The starting design is a nanobody against a DUF4352 domain-containing protein from Flavobacterium.

Target: MYNSVFFHTVLLFLGAISGQLSTQLQSDIATAKTTLNPQVLEIKKQITGGGTIDLIDATTNRIDGICSFDKNILQTGRAFVLDQISIGYAKDAATGKEGSLKYNIAAPAPLLNALFIINQNGREVLRMPVADLHNIAAGQNVNDQYTQLKSLCYLVDDKSITLQLKFAPGVVMDDTTDKHYVYLRLNGLQTSIKAS

Starting nanobody: QLQLVESGGGLVQAGGSMRLSCAASGTSDILIMGWHRQAPGKQRELVAKIILGKTEYDDSVKGRFTISRDNTKNTVYLQMNSLKVEDTAVYYCAAILRENPRYEYWGQGTQVTVSS

Predicted complex (target, then binder):
């Protein structure tokens, strides 16, 4: 749903932080050659049961319905500003189920106690417990699944992004029979550069 | 809840100056503060905003109006110079909180009338 207040807020915010964006995007904002689009950046991923897990890396491929990231960088002109995050959980006996699971069950305690961490180019964008981002309630609408952040977060274009789940030292998930899957959603607005 | 109270409006001759104030009450971490105006029979339009120390102005007021913020009093000001009859409007203070960037709070408005 388009929200005109949020759209305008993000435009002003991008202007205020424009010095951190690529030179090309700075110019395009200053000359009104950018648009903003509602976007959910998403990742559905089978995870290991412990340690530090990178949800994306330089080998990540965009797959519609599974992963919005191509590699670990937002393309030039594709900065992203977000105010909401959701982490869902699913399990299944088989690998390769990322696109077919419901992600509507309670995460096990080791995952809830893990940290979700976003870094970009030496800047810590966010550090929160998964428990604060995992909102599970039967019968509630999708908007109730998001956690409203206490401030805007942003990801600049052209710089490497780290999205990590970090389990407590020595802590692993107990269930070794099923495969564990997470569903990360970053809800916000993404810039687009008009073709020249 | 955040409350916004405007003051400083009134009658002024064309070419004159006026300063509007908007005080925010309540405990709030404010991301954006600014001013909008609504002339009779027209839609409400942005006049000026301030975010993270950066200002933005509508083209019709650039060079004539200046927005500023006193963080110690949680107050935003609009200095209006070289006023024109077409600046006549109800001026509304608006604010957006860091923790609720999808909602804009509004004051009650203050009348500014510019006579020829």
């Amino acid at each position: 749903m388009y929200n005109s207040v949020f759209f305008h807020t993000v435009l002003l915010f991008l202007g205020a932080i424009s010095g951190q964006l690529s030179t090309q995007l700075q110019s395009d904002i200053a000359t009104a050659k950018t648009t903003l689009n509602p976007q959910v950046l998403e990742i559905k991923k089978q995870i290991t049961g412990g340690g530090t897990i990178d949800l994306i890396d330089a080998t990540t491929n965009r797959i519609d319905g599974i992963c919005s990231f191509d590699k670990n960088i937002l393309q030039t002109g594709r900065a992203f500003v977000l105010d909401q995050i959701s982490i869902g959980y699913a399990k299944d006996a088989a690998t390769g189920k990322e696109g077919s699971l419901k992600y509507n069950i309670a995460a096990p305690a080791p995952l809830l106690n893990a940290l979700f961490i976003i870094n970009q180019n030496g800047r810590e964008v966010l550090r929160m417990p998964v428990a604060d981002l995992h909102n599970i309630a039967a019968g509630q609408n999708v908007n109730d699944q998001y956690t409203q952040l206490k401030s805007l977060c942003y990801l600049v274009d052209d710089k490497s992004i780290t999205l990590q789940l970090k389990f407590a030292p020595g802590v692993v998930m107990d269930d070794t029979t099923d495969k564990h899957y997470v569903y990360l959603r970053l809800n916000g607005l993404q810039t687009s550069i008009k073709a020249s | 809840q955040l409350q916004l109270v405007e003051s400083g409006g009134g009658l002024v001759q064309a070419g004159g100056s006026m300063r509007l104030s908007c005080a925010a009450s309540g405990t709030s971490d404010i991301l954006i503060m600014g001013w909008h105006r609504q002339a009779p029979g027209k839609q409400r339009e942005l006049v000026a905003k301030i975010i993270l120390g950066k200002t933005e102005y509508d083209d019709s007021v650039k060079g004539r109006f200046t927005i500023s913020r006193d963080n110690t009093k949680n107050t935003v000001y609009l200095q209006m110079n070289s006023l024109k009859v077409e600046d006549t409007a109800v001026y509304y203070c608006a604010a957006i909180l860091r923790e609720n960037p999808r909602y804009e709070y509004w004051g009650q408005g203050t009348q500014v009338t510019v006579s020829s």

The nanobody's CDR1 and CDR2 loops lie along a target helix, covering its Thr9, Leu12, Phe13 and Ala16. CDR3 meets the same helix at Val5, Phe6 and Thr9, and also reaches target Asp83 and the loop from Lys150 to Leu152. Numbering is sequential along each chain and follows no antibody scheme.

All structures and effects on binding here are a prediction model's presumably sensible guesses, and none is measured. Every mutation is in the nanobody, and each mutant is made from and compared with the baseline, the best design so far.

## Mutant 1

What happens on changing glutamate 99 to arginine and proline 101 to asparagine? Glu99 rests against target Lys150. Pro101 touches target Phe6, Asp83 and Leu152, and its backbone hydrogen-bonds to Thr9.

Predicted binding is far weaker, and the nanobody cannot be placed reliably. Losing proline may loosen CDR3, and arginine may repel target Lys150, but the two effects cannot be separated.

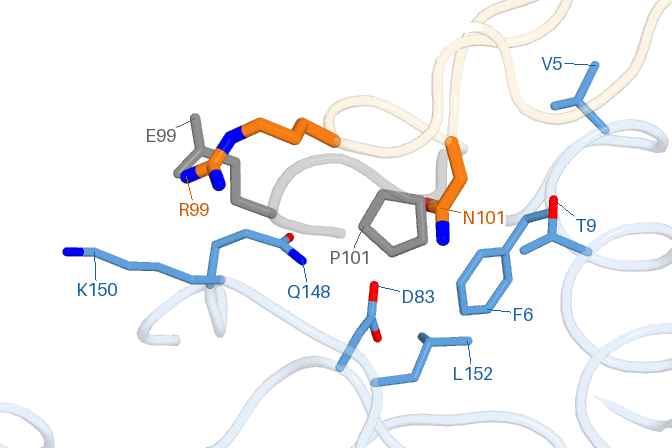
Proline 101 to asparagine and glutamate 99 to arginine, with old side chains gray, new ones orange, and target residues, including Phe6, Asp83 and Lys150, blue. In every panel, a dashed line is a polar contact in that particular model; the text follows the consensus of the predictions, so the two can differ.

## Mutant 2

What about isoleucine 30 to phenylalanine with glutamate 56 to phenylalanine? Ile30 has no consistent target contact, while Glu56 lies against target Leu12.

This mutant ranks higher and becomes the baseline, carrying both mutations forward. Phe30 still makes no steady contact, but Phe56 covers target Leu12 and Gly15. A ring probably suits this nonpolar patch better than a carboxylate, though position 30 could contribute indirectly.

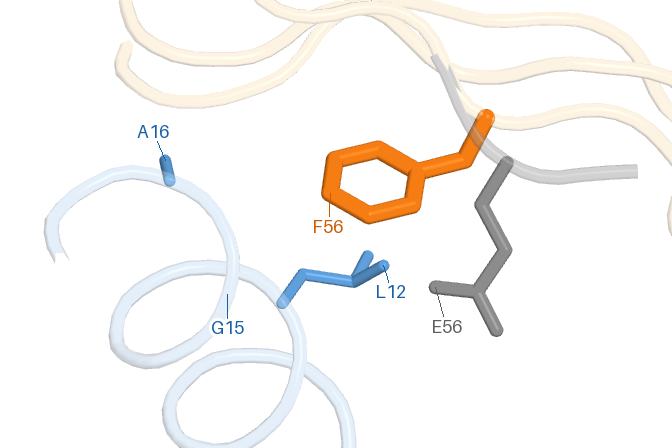
Glutamate 56 to phenylalanine, beside target Leu12, Gly15 and Ala16.

## Mutant 3

Ile32 touches target Thr9 and Leu12, and Phe56 touches target Leu12 and Gly15. How do isoleucine 32 to leucine and phenylalanine 56 to leucine fare?

Predicted binding is weaker. Leu32 keeps only target Leu12, which Leu56 merely grazes. The nanobody also loses Lys49's contact with that residue and Pro101's hydrogen bond, although Ile96 gains contact with target Thr9. Both replacements are hydrophobic, so shape seems to matter too.

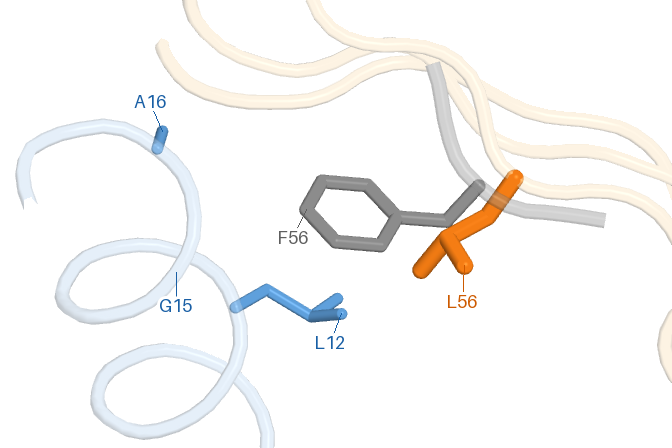
Phenylalanine 56 to leucine, beside target Leu12, Gly15 and Ala16.

## Mutant 4

What if leucine 52 to proline accompanies phenylalanine 56 to leucine? Leu52 sits on target Phe13 and Ala16, and Phe56 on target Leu12 and Gly15.

The pair ranks far lower, with no dependable arrangement of the complex. Proline may distort CDR2 and remove packing, on top of any cost of losing the ring.

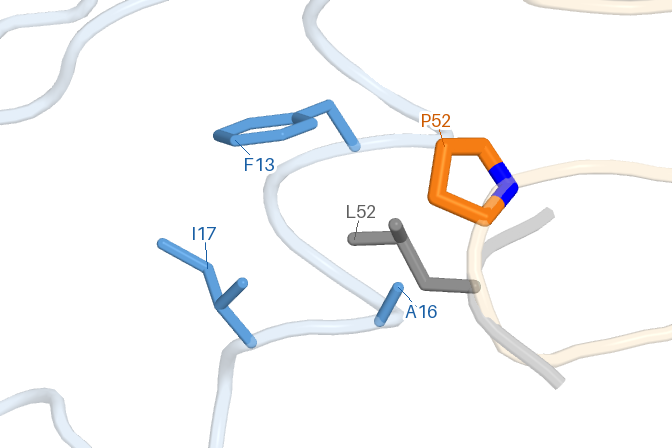
Leucine 52 to proline, near target Phe13, Ala16 and Ile17.

## Mutant 5

Lys49 leans on target Leu12, and Arg98 on target Ser151. What follows from lysine 49 to alanine and arginine 98 to asparagine?

Predicted binding is stronger, and both mutations join the baseline. Ala49 only brushes target Leu12, and Asn98 skims target Leu149 to Ser151. Phe56 gains contact with target Ala16 and Ile96 with target Thr9, while Glu99 leaves target Lys150. Removing a charge beside the nonpolar helix face may help, but neither mutation is tested alone.

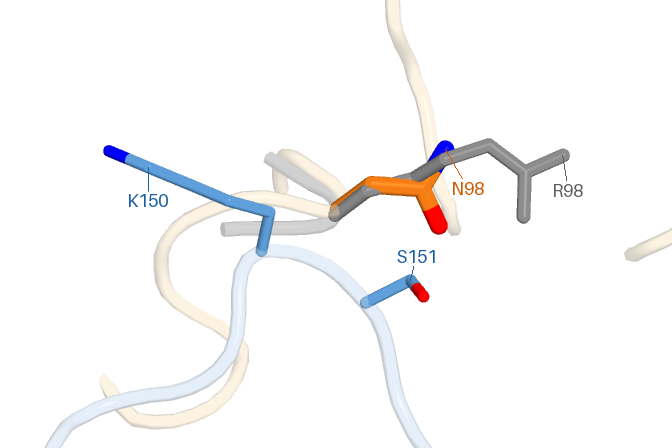
Arginine 98 to asparagine, beside target Lys150 and Ser151.

## Mutant 6

How does the design respond to isoleucine 32 to threonine and asparagine 98 to glutamine? Ile32 contacts target Thr9 and Leu12, while Asn98 lightly touches the target loop around Lys150.

It ranks far lower, and its position on the target is uncertain. A smaller, more polar residue at 32 plausibly weakens packing on the helix, though glutamine may share the cost.

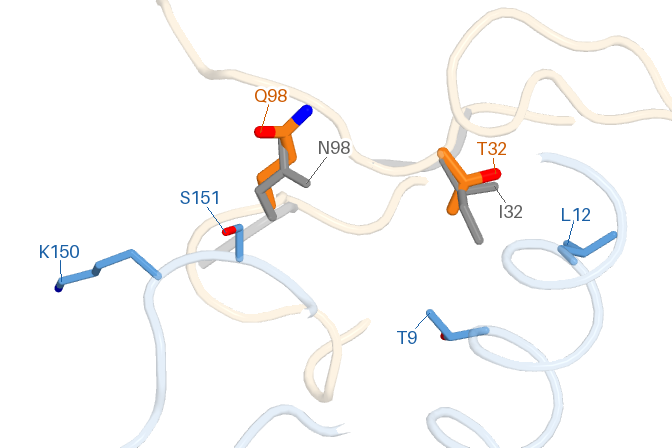
Isoleucine 32 to threonine and asparagine 98 to glutamine, overlaid on the baseline pose near target Thr9, Leu12, Lys150 and Ser151.

## Mutant 7

Lys54 lies against target Ala16 and hydrogen-bonds to its backbone, while Tyr103 hardly reaches target Val5. What do lysine 54 to leucine and tyrosine 103 to isoleucine do?

They make predicted binding far weaker, and no trustworthy pose emerges. Leucine's side chain cannot form the hydrogen bond, which may matter. Tyr103 might also support the shape of CDR3.

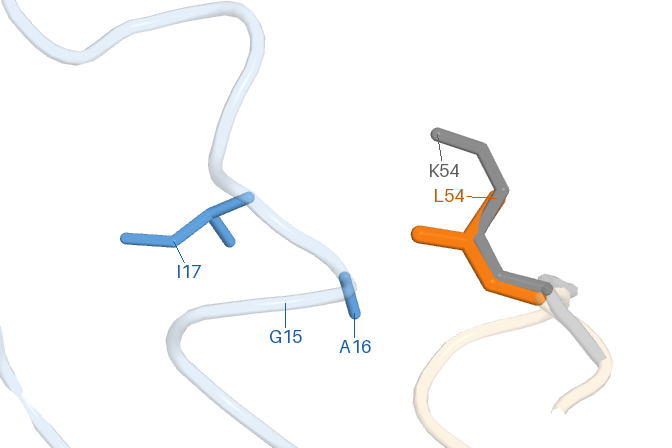
Lysine 54 to leucine, overlaid on the baseline pose near target Gly15, Ala16 and Ile17.

## Mutant 8

Where do isoleucine 51 to valine and asparagine 98 to tyrosine leave the design? Ile51 spans target Leu12, Phe13 and Ala16, and Asn98 grazes the target loop.

It ranks far lower. Val51 no longer reaches target Phe13, and Tyr98 forms a backbone-to-backbone hydrogen bond with target Ser151. Arg102 gains packing against target Asp83 but loses its hydrogen bond to Asn3. The losses apparently outweigh the gains, so a new hydrogen bond alone is no sign of improvement.

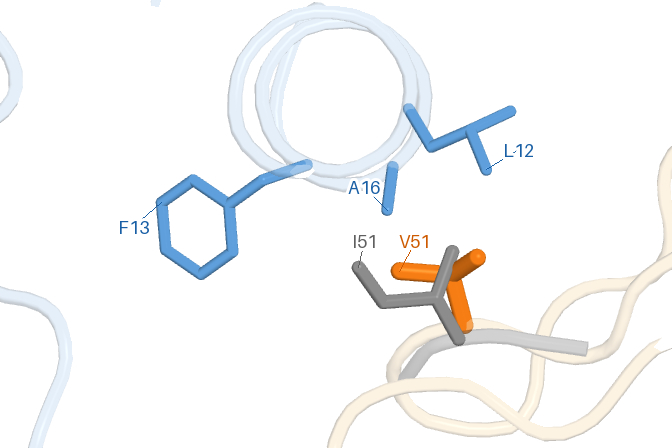
Isoleucine 51 to valine, beside target Leu12, Phe13 and Ala16.

## Mutant 9

Leu31 bridges target Phe13 and Leu152. Arg102 touches target Phe6, forms a salt bridge with Asp83 and hydrogen-bonds through its backbone to Asn3. What comes of leucine 31 to isoleucine and arginine 102 to isoleucine?

Predicted binding is far weaker, with no clear placement. Ile102 cannot make the salt bridge, a likely cost, and Ile31's different branching may also fit poorly.

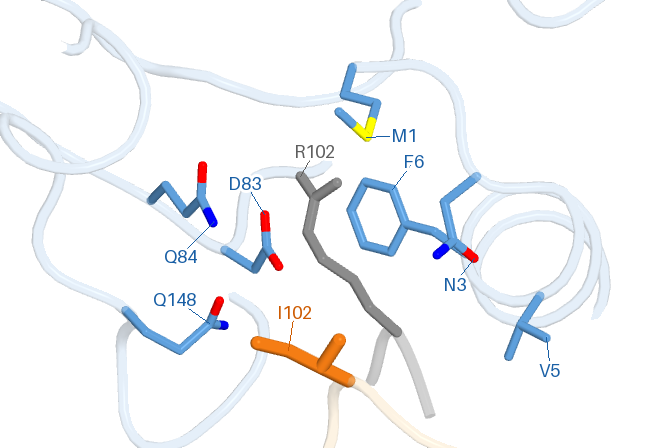
Arginine 102 to isoleucine, overlaid on the baseline pose near target Asn3, Phe6 and Asp83.

## Mutant 10

What is the effect of lysine 54 to isoleucine with phenylalanine 56 to asparagine? Lys54 touches and hydrogen-bonds to target Ala16, and Phe56 covers target Leu12, Gly15 and Ala16.

The mutant ranks lower. Ile54 still touches target Ala16 but lacks the hydrogen bond, and Asn56 reaches only target Leu12. A looser hold on this end of the helix is the likely reason.

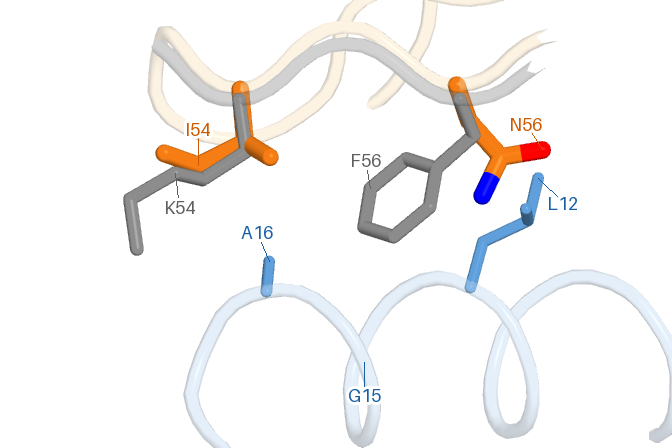
Lysine 54 to isoleucine and phenylalanine 56 to asparagine, beside target Leu12, Gly15 and Ala16.

## Mutant 11

Ile96 rests on target Thr9, to which Pro101's backbone hydrogen-bonds. The proline also meets target Phe6, Asp83 and Leu152. How do isoleucine 96 to serine and proline 101 to tyrosine compare?

Predicted binding is far weaker, and the pose is unresolved. Tyrosine may be too bulky for proline's niche, while serine's share is unclear from this pair.

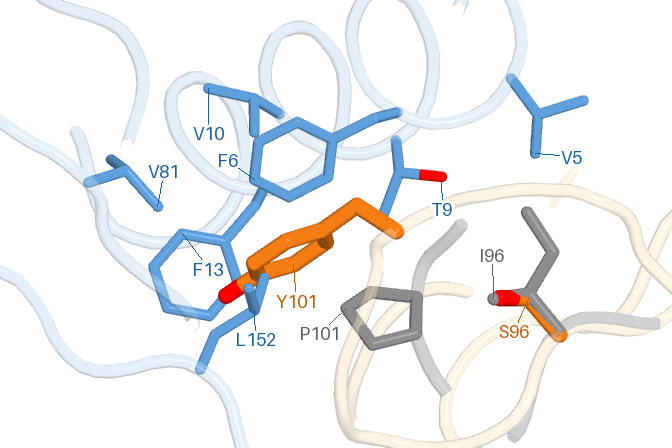
Isoleucine 96 to serine and proline 101 to tyrosine, overlaid on the baseline pose near target Phe6, Thr9 and Leu152.

## Mutant 12

What about isoleucine 96 to valine with asparagine 98 to arginine? Ile96 contacts target Thr9, and Asn98 skims the target loop.

The ranking is about the same, and the baseline stays. Val96 scarcely reaches target Thr9, while Arg98 meets target Ser151 and Glu99 regains target Lys150. Small effects may cancel. Arginine's return at no clear cost hints that Ala49 matters more in mutant 5, without proving it.

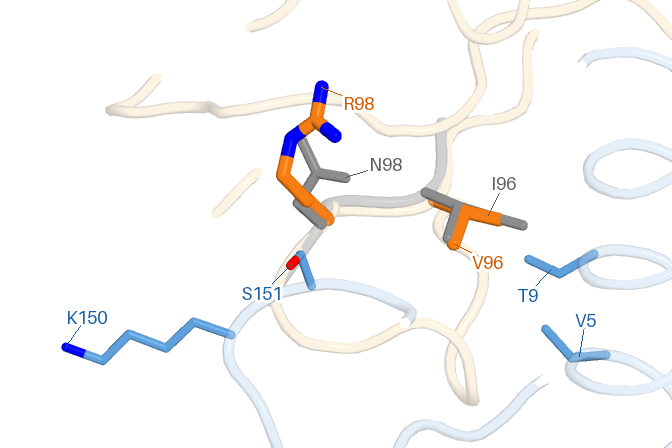
Isoleucine 96 to valine and asparagine 98 to arginine, near target Thr9, Lys150 and Ser151.

## Mutant 13

Ala49 brushes target Leu12, and Ile96 lies on target Thr9. What happens with alanine 49 to tryptophan and isoleucine 96 to serine?

Predicted binding is essentially unchanged, and neither mutation is kept. Trp49 settles against target Leu12, perhaps compensating as Phe56 loses target Leu12 and Gly15 and Lys54 loses its packing on target Ala16. Ser96 only grazes target Thr9. That serine is tolerated here points to Tyr101 as the likelier problem in mutant 11.

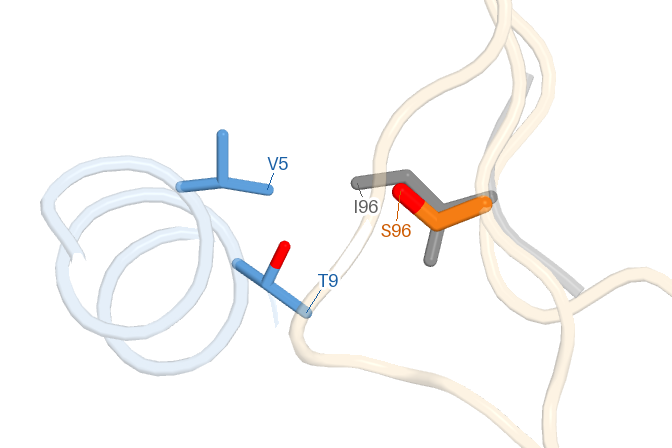
Isoleucine 96 to serine, near target Val5 and Thr9.

## Mutant 14

How do lysine 54 to methionine and asparagine 98 to serine fare? Lys54 touches target Ala16 and bonds to its backbone, and Asn98 lies lightly against the target loop.

This mutant ranks far lower. Met54 keeps the packing without the hydrogen bond, and Ser98 skims target Lys150 to Leu152. Phe56 loses target Gly15 and Ala16, while Arg102 picks up target Tyr2. The lysine's bond may help seat CDR2, but the contacts do not explain why the drop exceeds mutant 10's.

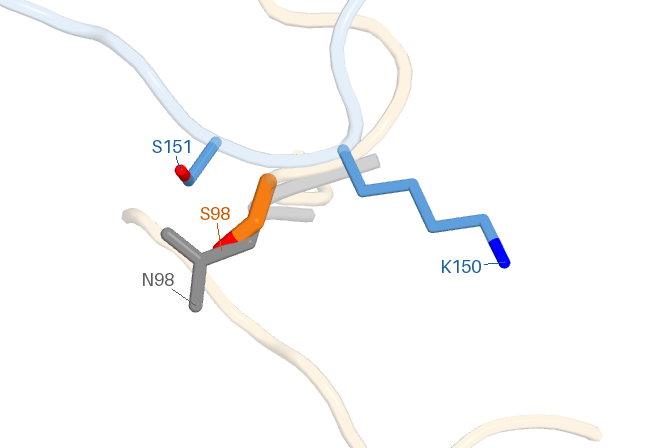
Asparagine 98 to serine, beside target Lys150 and Ser151.

## Mutant 15

Ile51 covers target Leu12, Phe13 and Ala16, and Arg102 engages target Asn3, Phe6 and Asp83. What follows from isoleucine 51 to serine and arginine 102 to glutamine?

Predicted binding is far weaker, with no reliable complex to inspect. Serine offers little nonpolar surface and glutamine has no charge for a salt bridge, so either could be responsible.

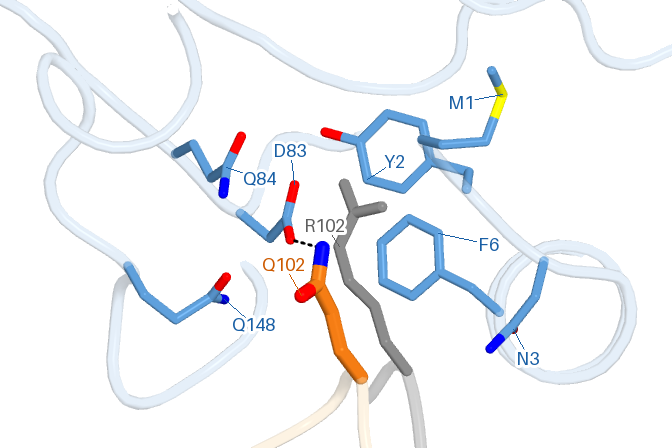
Arginine 102 to glutamine, near target Asn3, Phe6 and Asp83.

## Mutant 16

What do isoleucine 96 to phenylalanine and asparagine 98 to aspartate do? Ile96 touches target Thr9, and Asn98 just reaches the target loop.

The design ranks far lower and cannot be positioned with confidence. Since smaller residues at 96 are tolerated in other pairs, the ring may crowd the site, though the new negative charge could also be at fault.

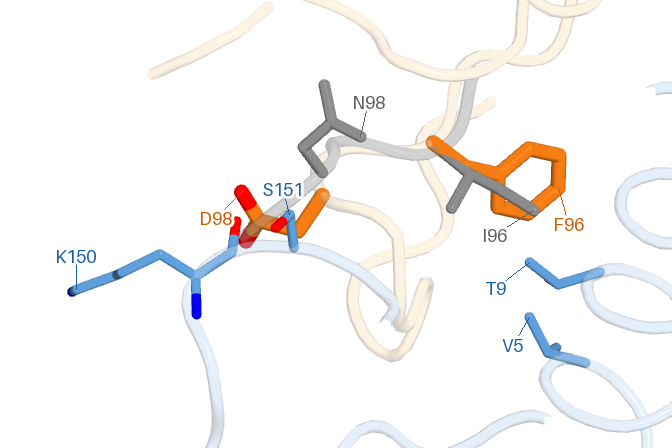
Isoleucine 96 to phenylalanine and asparagine 98 to aspartate, overlaid on the baseline pose near target Thr9, Lys150 and Ser151.

## Mutant 17

Asn98 grazes the target loop, while Pro101 meets target Phe6, Thr9, Asp83 and Leu152. What comes of asparagine 98 to methionine and proline 101 to glutamine?

Predicted binding is far weaker, and the placement is uncertain. Every mutant lacking Pro101 behaves this way, suggesting that its rigid ring shapes CDR3, although each carries a second mutation.

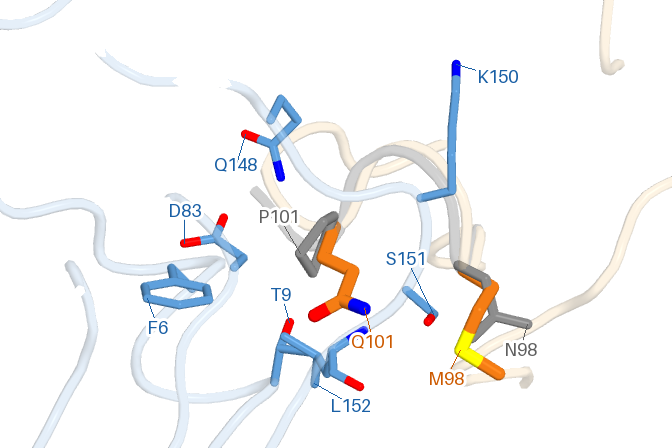
Asparagine 98 to methionine and proline 101 to glutamine, overlaid on the baseline pose near target Phe6, Thr9, Asp83 and Leu152.

## What the predictions favor

The best design is mutant 5, which ranks far higher than the start and has a confidently predicted interface. It carries isoleucine 30 to phenylalanine, lysine 49 to alanine, glutamate 56 to phenylalanine and arginine 98 to asparagine.

Its sequence: QLQLVESGGGLVQAGGSMRLSCAASGTSDFLIMGWHRQAPGKQRELVAAIILGKTFYDDSVKGRFTISRDNTKNTVYLQMNSLKVEDTAVYYCAAILNENPRYEYWGQGTQVTVSS

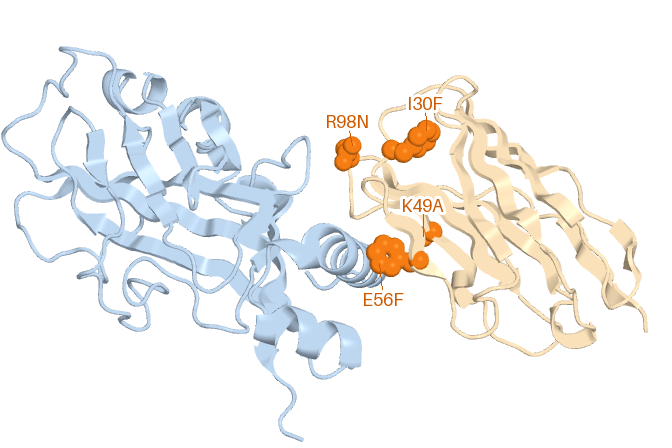
The whole final complex, with the target pale blue, the nanobody pale orange and side chains that differ from the start as orange spheres.

The predictions favor a closely fitted hydrophobic surface over target Leu12, Phe13 and Ala16. The nanobody supplies it with Leu31, Ile32, framework Leu46, Ile51, Leu52 and an aromatic ring at 56. They also favor Lys54 for its hydrogen bond to the target backbone, compact Pro101 against target Phe6 and Leu152, and positively charged Arg102 opposite target Asp83. Because all mutations come in pairs, these individual preferences are inferences.

There is more freedom at nanobody position 49, where alanine or tryptophan serves, and at 96, where valine or serine can replace isoleucine in the pairs tried. At 98, only asparagine and arginine appear in well-ranked designs, despite the light contact.

The predictions argue against charged side chains beside target Leu12, shorter or polar residues at nanobody positions 32, 51 and 56, proline at 52, a bulky ring at 96, and replacing Lys54, Pro101 or Arg102.